# Fitting a minibinder to an acidic protein surface

How does a small protein grip a surface where carboxylates crowd around patches of nonpolar side chains? Charged groups give up favorable contacts with water when they are buried, so a binder has to cover the greasy patches without leaving their neighbors unpartnered. That is the problem posed by this site on a DUF2653 domain-containing protein from Kurthia.

Target sequence: MEQLILDEQEVINALCTYHARQKNLIPEDVMIELMYDDHDGREPEEFGAEAEVDNEVVTYQKGDMIQAIRNWVNFEYNIDQFSAIVKLAFNEEQGIYAIVE

The starting design is a 93-residue minibinder: NKKYYLGGLVVEELPGTPKEQRIFRIRHFLKVWFMSVRKKTKNPEKIREIKEELMREFNVEALKKLSIKELYDLMEDIADYYKYLRRKFVENQ

Computed backbone of the complex, before any changes:
Amino acid sequence: MEQLILDEQEVINALCTYHARQKNLIPEDVMIELMYDDHDGREPEEFGAEAEVDNEVVTYQKGDMIQAIRNWVNFEYNIDQFSAIVKLAFNEEQGIYAIVE
Amino acid sequence: NKKYYLGGLVVEELPGTPKEQRIFRIRHFLKVWFMSVRKKTKNPEKIREIKEELMREFNVEALKKLSIKELYDLMEDIADYYKYLRRKFVENQ
């Protein structure tokens, strides 16, 4: 399968939709903060996110982010969520992005 | 056709490079977070003053000097500071 790249905003959109569905909210109301820590190379890099609506905050770990992206690519790109391999990545040109294979 | 969600704002395309978009998000979150505190605090003028100082300190030109990694680090620091302000001026007043 060809590789699909999701930029930072699409990762954010995936999380907005994921959070809104779980809480019966509107995706437009969700604020997502993405988090990345490279630990100065001392430990494996770490990805995370926080979702906030009306001062209620939920913290998402990498696994939650990957599930949100699986759901998103199934809906937006008609990619089978059970066969897709999703990786989160970071670089200085893109920031946080996702690779879907 | 794709819409982008920014916490109360919907756009069809966020302009600029990835770094410029990150800078926009930082400044947008500052505005939204401080509005939330201003509406709930007994001291809205102090919150307005703090917001104005932060927006001046973290102006676009200043943020452009940071790397994308440094912008993510800054956003986490700003988020921590916001949580502190909410506790002090909303929850503990």
């Amino acid at each position: 399968m060809e590789q699909l790249i999701l930029d930072e905003q699409e990762v954010i959109n995936a999380l907005c939709t994921y959070h809104a569905r779980q809480k019966n909210l509107i995706p437009e109301d969700v604020m997502i903060e993405l988090m990345y820590d490279d630990h100065d190379g001392r430990e494996p890099e770490e990805f995370g996110a926080e979702a906030e609506v009306d001062n209620e905050v939920v913290t998402y770990q990498k696994g939650d982010m990957i599930q949100a992206i699986r759901n998103w690519v199934n809906f937006e790109y008609n990619i089978d969520q059970f066969s897709a391999i999703v990786k989160l990545a970071f670089n200085e040109e893109q920031g946080i992005y996702a690779i879907v294979e | 056709n794709k819409k982008y969600y920014l916490g109360g704002l919907v756009v069809e395309e966020l302009p600029g490079t990835p770094k410029e978009q990150r800078i926009f998000r930082i400044r947008h979150f500052l505005k939204v977070w401080f509005m939330s505190v201003r509406k709930k605090t007994k001291n809205p003028e102090k919150i307005r003053e703090i917001k104005e100082e932060l927006m001046r300190e973290f102006n676009v030109e200043a943020l452009k000097k940071l790397s994308i990694k440094e912008l993510y680090d800054l956003m986490e620091d700003i988020a921590d500071y916001y949580k502190y302000l909410r506790r002090k001026f909303v929850e503990n007043q």

Every structure here is computed, as is every verdict on binding; nothing is measured. Each step edits the binder and is compared with the parent sequence, the best design up to that point.

Step 1. Once Ser67Thr and Tyr72Arg are introduced, the predicted interaction weakens sharply. In the parent, loop residue Ser67 only grazes the target, while Tyr72 on helix 4 lies against target Leu34, Phe90, Gly95 and Ile96 and hydrogen-bonds to Glu8 and the Ile96 backbone. The variant cannot be placed with confidence, but arginine plausibly suits this largely nonpolar patch poorly.

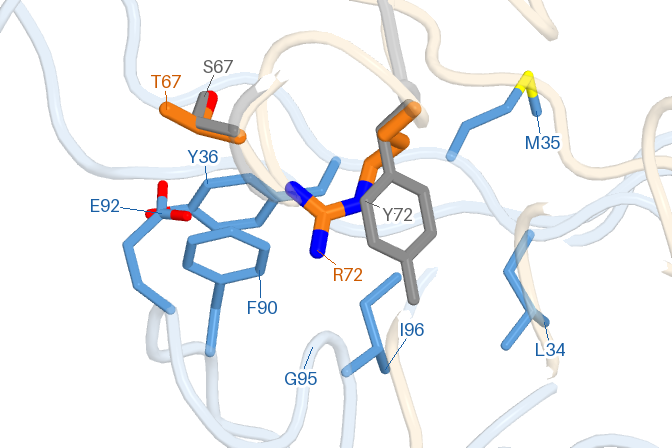
Tyr72Arg and Ser67Thr overlaid on the parent's pose near target Leu34, Phe90 and Ile96, with old side chains gray, new ones orange and target residues blue. Each close-up shows one of several predicted models, with close polar atoms joined by dashes; some don't hold up in repeat predictions, and the text doesn't count them.

Step 2. For the Ile68Lys and Lys69Arg variant, we'd expect far weaker binding than the parent's. On helix 4, Ile68 rests on target Phe90 and Glu92, and Lys69 reaches Asp38 with its charge while touching Tyr36 and Phe90. No reliable pose emerges. Putting a charge beside Phe90 may be costly, though either edit could be responsible.

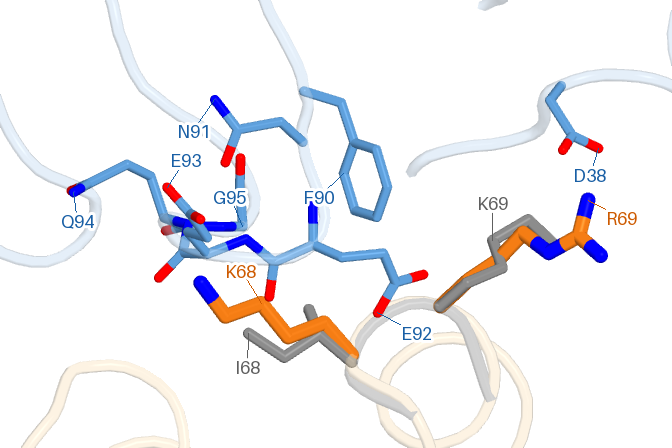
Ile68Lys and Lys69Arg overlaid on the parent's pose near target Asp38, Phe90 and Glu92.

Step 3. Here Tyr5Glu and Lys83Gln greatly lower predicted binding. Tyr5, in the N-terminal loop, covers target Asn13, Cys16, Pro27 and Glu28, and Lys83 on helix 4 forms a salt bridge with target Glu50. The new arrangement is uncertain, but trading a ring for an acid and removing a positive charge both seem ill-suited to an acidic surface.

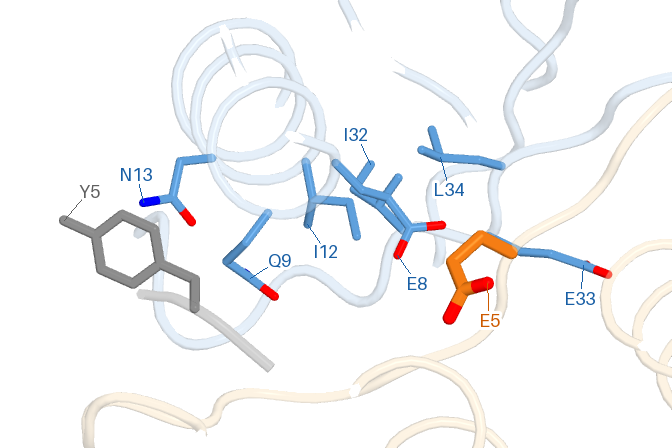
Tyr5Glu overlaid on the parent's pose near target Gln9, Ile12 and Asn13.

Step 4. According to the prediction, the Pro18Gly and Tyr72Phe variant binds far worse than the parent, again without a dependable pose. Phenylalanine lacks the hydroxyl that lets Tyr72 hydrogen-bond to the target. Glycine may also loosen helix 1, where Pro18 meets target Glu93 and Gln94, so the hydroxyl is only one suspect.

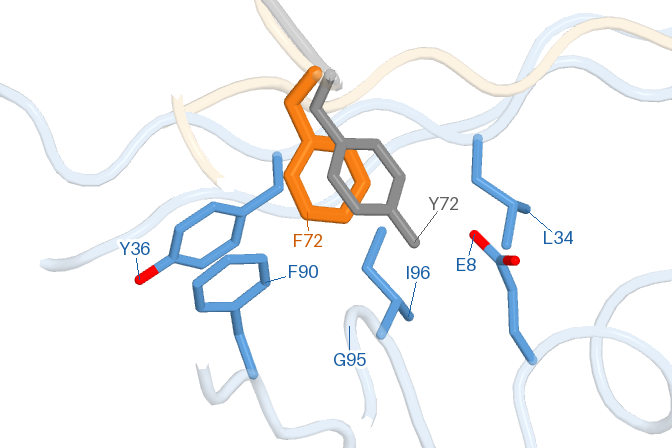
Tyr72Phe overlaid on the parent's pose among target Glu8, Leu34, Phe90 and Ile96.

Step 5. In this binder, Leu6Gln and Ile68Tyr sharply reduce predicted binding. Loop residue 6, previously marginal, gains a hydrogen bond to the target's Ile32 backbone. Tyr68 bonds to target Glu8 and lies along Glu92 through Gly95, but gives up isoleucine's contact with Phe90. That loss may matter, although the contacts do not readily explain so large a drop.

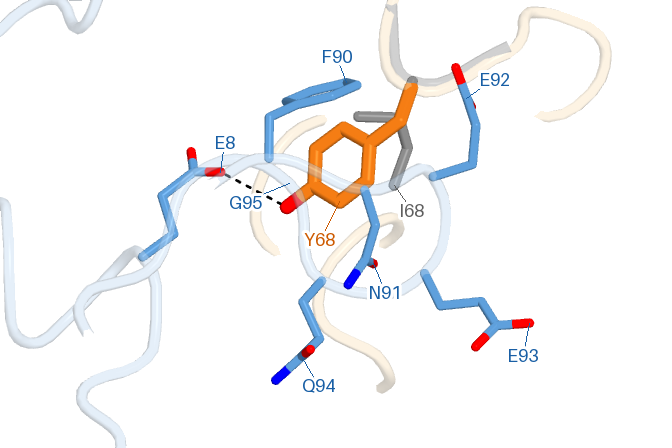
Ile68Tyr beside target Glu8, Phe90 and Glu92 through Gly95.

Step 6. Once Lys64Glu and Lys83Arg are introduced, the modelled interaction strengthens. Position 64 on helix 3 has no lasting target contact either way, and Arg83 keeps the salt bridge to target Glu50. Arginine's broad guanidinium group may engage that carboxylate better, but the contacts change too little to say. Both edits enter the parent sequence.

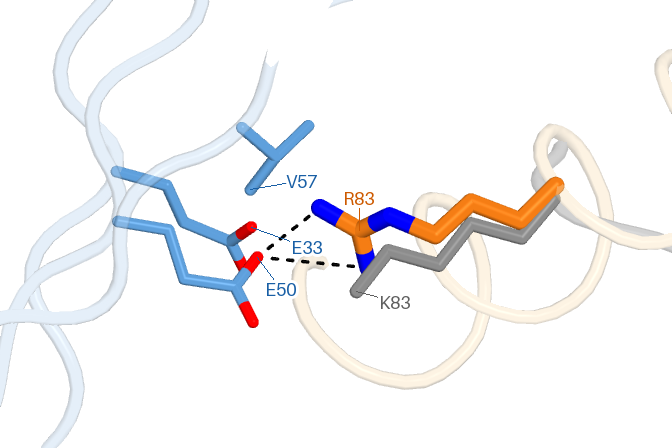
Lys83Arg near target Glu33, Glu50 and Val57.

Step 7. For the Lys2Arg and Lys40Ser variant, we'd expect binding on par with the parent's. In the N-terminal loop, Arg2 reproduces lysine's salt bridge to target Glu10 and hydrogen bond to Tyr77. Ser40 on helix 1 gives up only a glancing touch on target Asn55. Neither edit is kept.

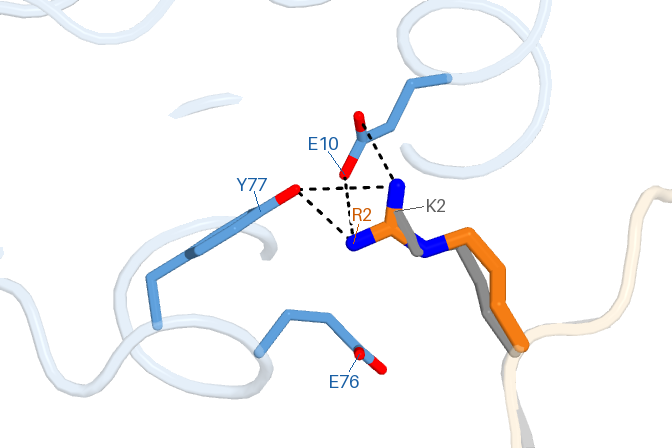
Lys2Arg near target Glu10, Glu76 and Tyr77.

Step 8. Here Arg38Glu and Ala79Arg raise predicted binding. Position 38 on helix 1 stays clear of the target. On helix 4, Ala79 hardly reaches target Glu33, whereas Arg79 forms salt bridges with both Glu33 and Glu50, and the binder's Arg83 now also pairs with target Glu52. Better pairing across this acidic cluster is the likely explanation, and both edits are carried forward.

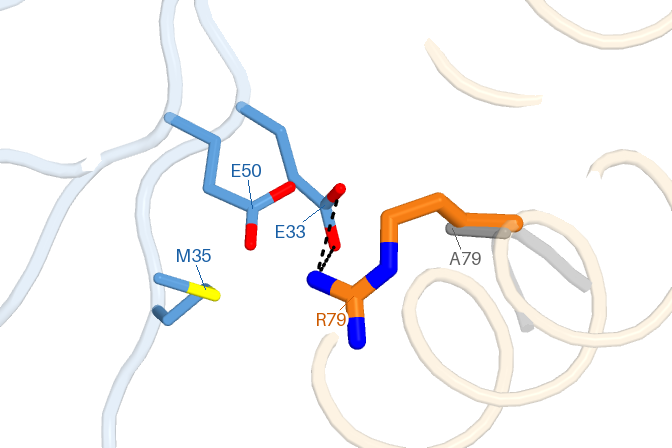
Ala79Arg near target Glu33, Met35 and Glu50.

Step 9. According to the prediction, the Ser36Thr and Met75Leu variant binds about as well as the parent. Thr36 on helix 1 skims target Asn55 as serine does, and Leu75 on helix 4 leans on target Glu33 like methionine. These similar side chains offer no new interaction, and the parent stands.

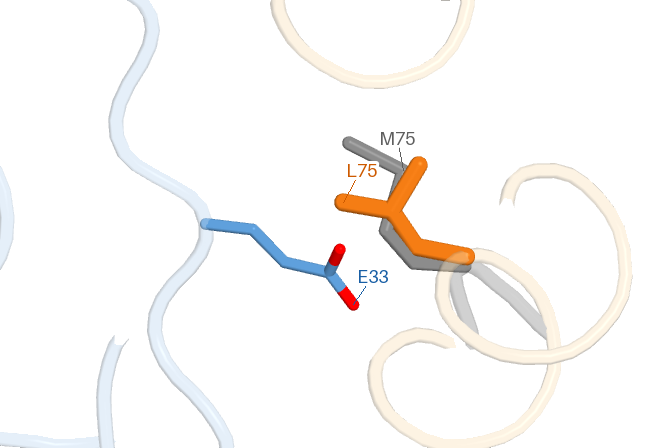
Met75Leu beside target Glu33.

Step 10. In this binder, Leu6Ser and Arg25Gln greatly reduce predicted binding. Arg25 on helix 1 pairs with target Glu8, hydrogen-bonds to Gln9 and lies against Ile12, while the shorter, neutral glutamine scarcely reaches them. Ser6 gains a bond to the target's Ile32 backbone. Losing arginine's contacts looks costly, though both variants that replace Leu6 fare badly, so it may share the blame.

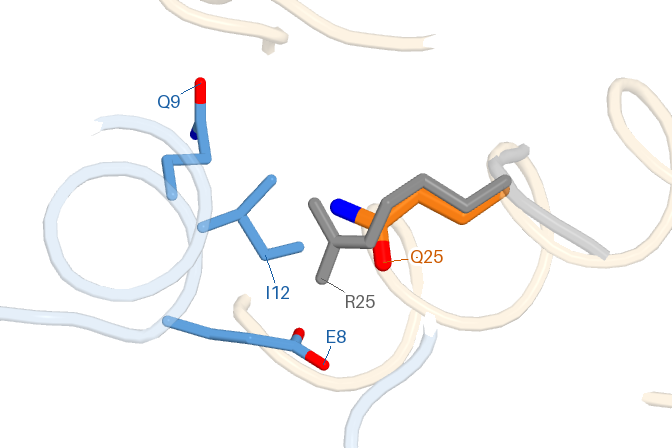
Arg25Gln near target Glu8, Gln9 and Ile12.

Step 11. Once Phe29Ala, Trp33Arg, Val37Ile and Met75Gln are introduced, the predicted interaction strengthens. On helix 1, Ala29 still touches target Met31 but no longer Ile32, and position 37 remains out of contact. Arg33 keeps tryptophan's contact with Met31 and replaces its hydrogen bond to target Glu52 with salt bridges to Glu33 and Glu52. Gln75 adds a hydrogen bond to the target's Leu34 backbone. The new polar partnerships probably help, but no edit is tested alone, and all four join the parent sequence.

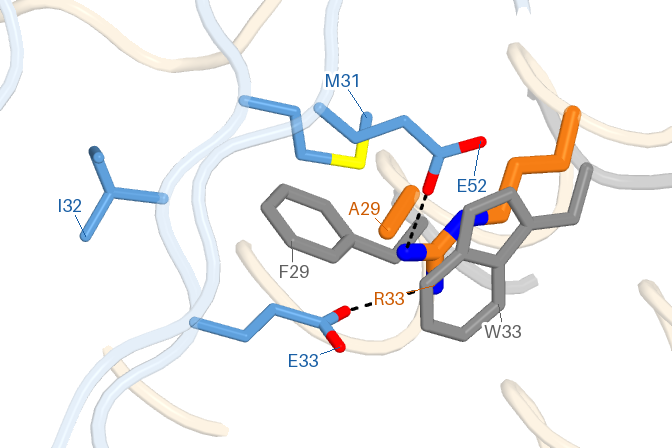
Trp33Arg and Phe29Ala near target Met31, Ile32, Glu33 and Glu52.

Step 12. For the Tyr5Leu, Arg25Lys, Gln75Lys and Arg86Trp variant, we'd expect far weaker binding than the parent's. Leu5 loses target Pro27 and the backbone bond to Gln9. Lys25 holds only target Gln9, and Lys75 keeps the Leu34 backbone bond but leaves Glu33. On helix 4, Trp86 still touches target Asn55 but lacks arginine's hydrogen bond there and its salt bridge to Glu52. These scattered losses probably add up.

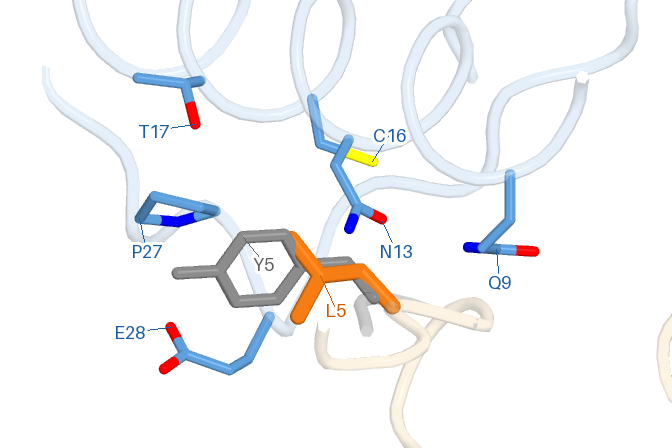
Tyr5Leu near target Asn13, Cys16, Pro27 and Glu28.

Step 13. Here Tyr5Ile, Arg25Tyr, Lys69Arg and Tyr72Arg sharply lower predicted binding, leaving no trustworthy pose. The edits remove the rings that cover target Pro27 and Phe90, along with Arg25's charge beside target Glu8. Any of these could be decisive, and Lys69Arg cannot be judged separately.

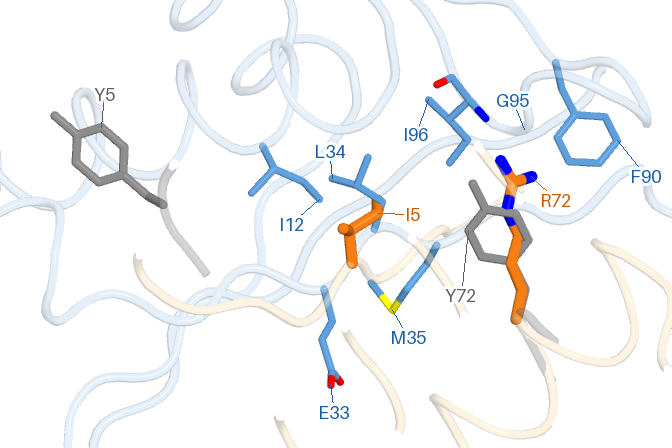
Tyr5Ile and Tyr72Arg overlaid on the parent's pose near target Ile12, Leu34, Phe90 and Ile96.

Step 14. According to the prediction, the Arg79Ala and Arg83Lys variant binds worse than the parent. Ala79 gives up the salt bridges to target Glu33 and Glu50, while Lys83 keeps Glu50 but loses Glu52 and Val57. Because this undoes the helix 4 edits of steps 6 and 8 while leaving their companions in place, it supports the value of the arginines as a pair.

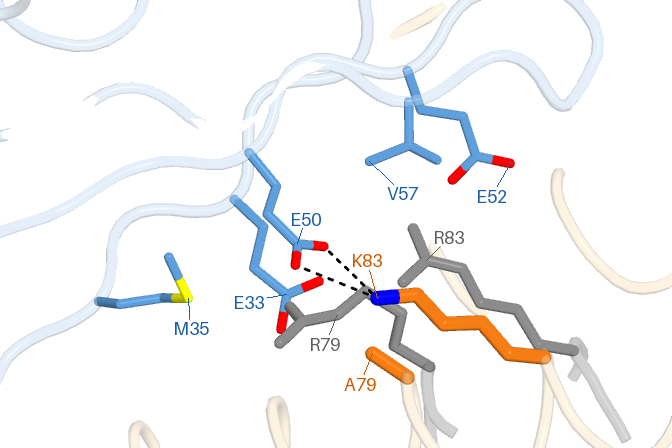
Arg79Ala and Arg83Lys near target Glu33, Glu50, Glu52 and Val57.

Step 15. In this binder, Leu14Val, Val32Leu, Tyr82Trp and Arg86Tyr reduce predicted binding. Loop residue 14 still meets target Gln9, but Leu32 on helix 1 largely loses Met31. On helix 4, Trp82 sits closer against target Glu52 and Asn55, while Tyr86 touches Asn55 without arginine's polar bonds. Added aromatic surface seems not to make up for those losses.

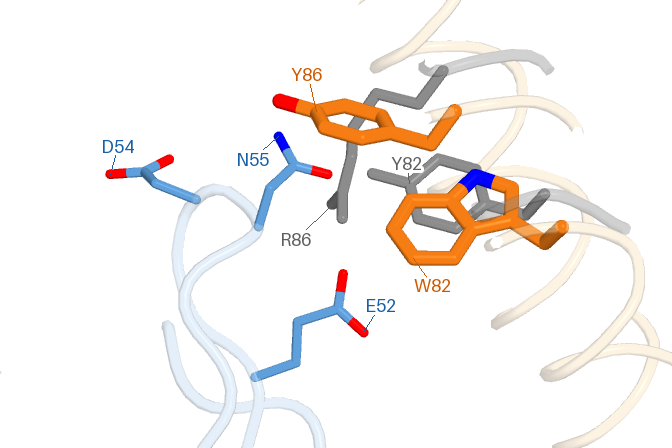
Arg86Tyr and Tyr82Trp near target Glu52, Asp54 and Asn55.

Step 16. Once Arg25Lys and Arg86Ser are introduced, the modelled interaction weakens. This time Lys25 preserves the links to target Glu8, Gln9 and Ile12, whereas Ser86 loses Glu52 and Asn55 altogether. That points toward position 86, although step 12 suggests lysine is a less dependable substitute at 25 than it appears here.

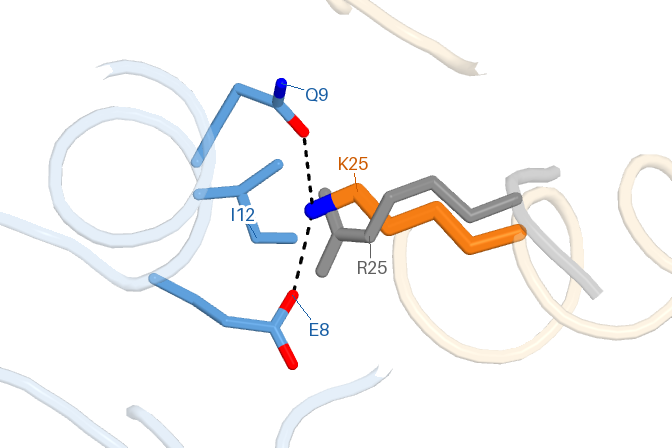
Arg25Lys near target Glu8, Gln9 and Ile12.

Step 17. For the Lys3Tyr, Tyr4Gln, Arg25Leu and Arg79Lys variant, we'd expect far weaker binding than the parent's. The N-terminal loop rearranges its contacts: Tyr3 lies on target Asn13, Pro27 and Trp72 but loses the backbone bond to Asn13, and residue 4 shifts from target Gln9 to Glu28. Leu25 only brushes target Ile12, and Lys79 holds Glu50 without Glu33. The missing salt bridges probably contribute.

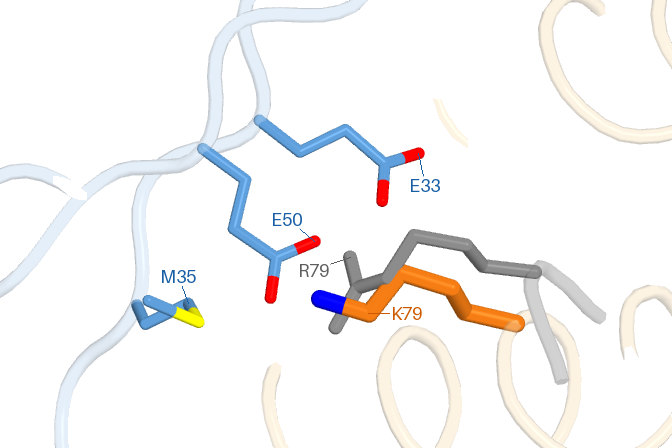
Arg79Lys near target Glu33, Met35 and Glu50.

The best design is the one from step 11, which also carries the edits of steps 6 and 8. It has a confidently modelled interface and is predicted to bind far better than the start.

Final sequence: NKKYYLGGLVVEELPGTPKEQRIFRIRHALKVRFMSIEKKTKNPEKIREIKEELMREFNVEALEKLSIKELYDLQEDIRDYYRYLRRKFVENQ

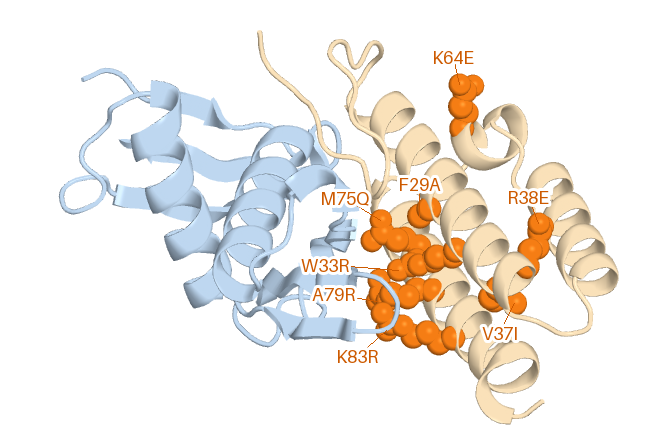
The final complex, with the target pale blue, the binder pale orange and side chains that differ from the start as orange spheres.

So what does this target want? The predictions favor long, positively charged side chains facing its acids: binder arginines at 33, 79 and 83 over target Glu33, Glu50 and Glu52, Arg86 at Glu52 and Asn55, and Arg25 at Glu8. At binder position 2, lysine and arginine appear interchangeable, and the favored design has glutamine at 75 to hydrogen-bond to the target's Leu34 backbone.

The less polar patches appear to want uncharged cover, with binder Tyr5 over target Cys16 and Pro27, and Ile68 and Tyr72 around target Phe90. Since the edits come in groups, these assignments remain inferences. The predictions argue against putting charges at binder positions 5, 68 and 72, dropping the Tyr72 hydroxyl, or trading the arginines at 25 and 86 for neutral side chains, even large aromatic ones.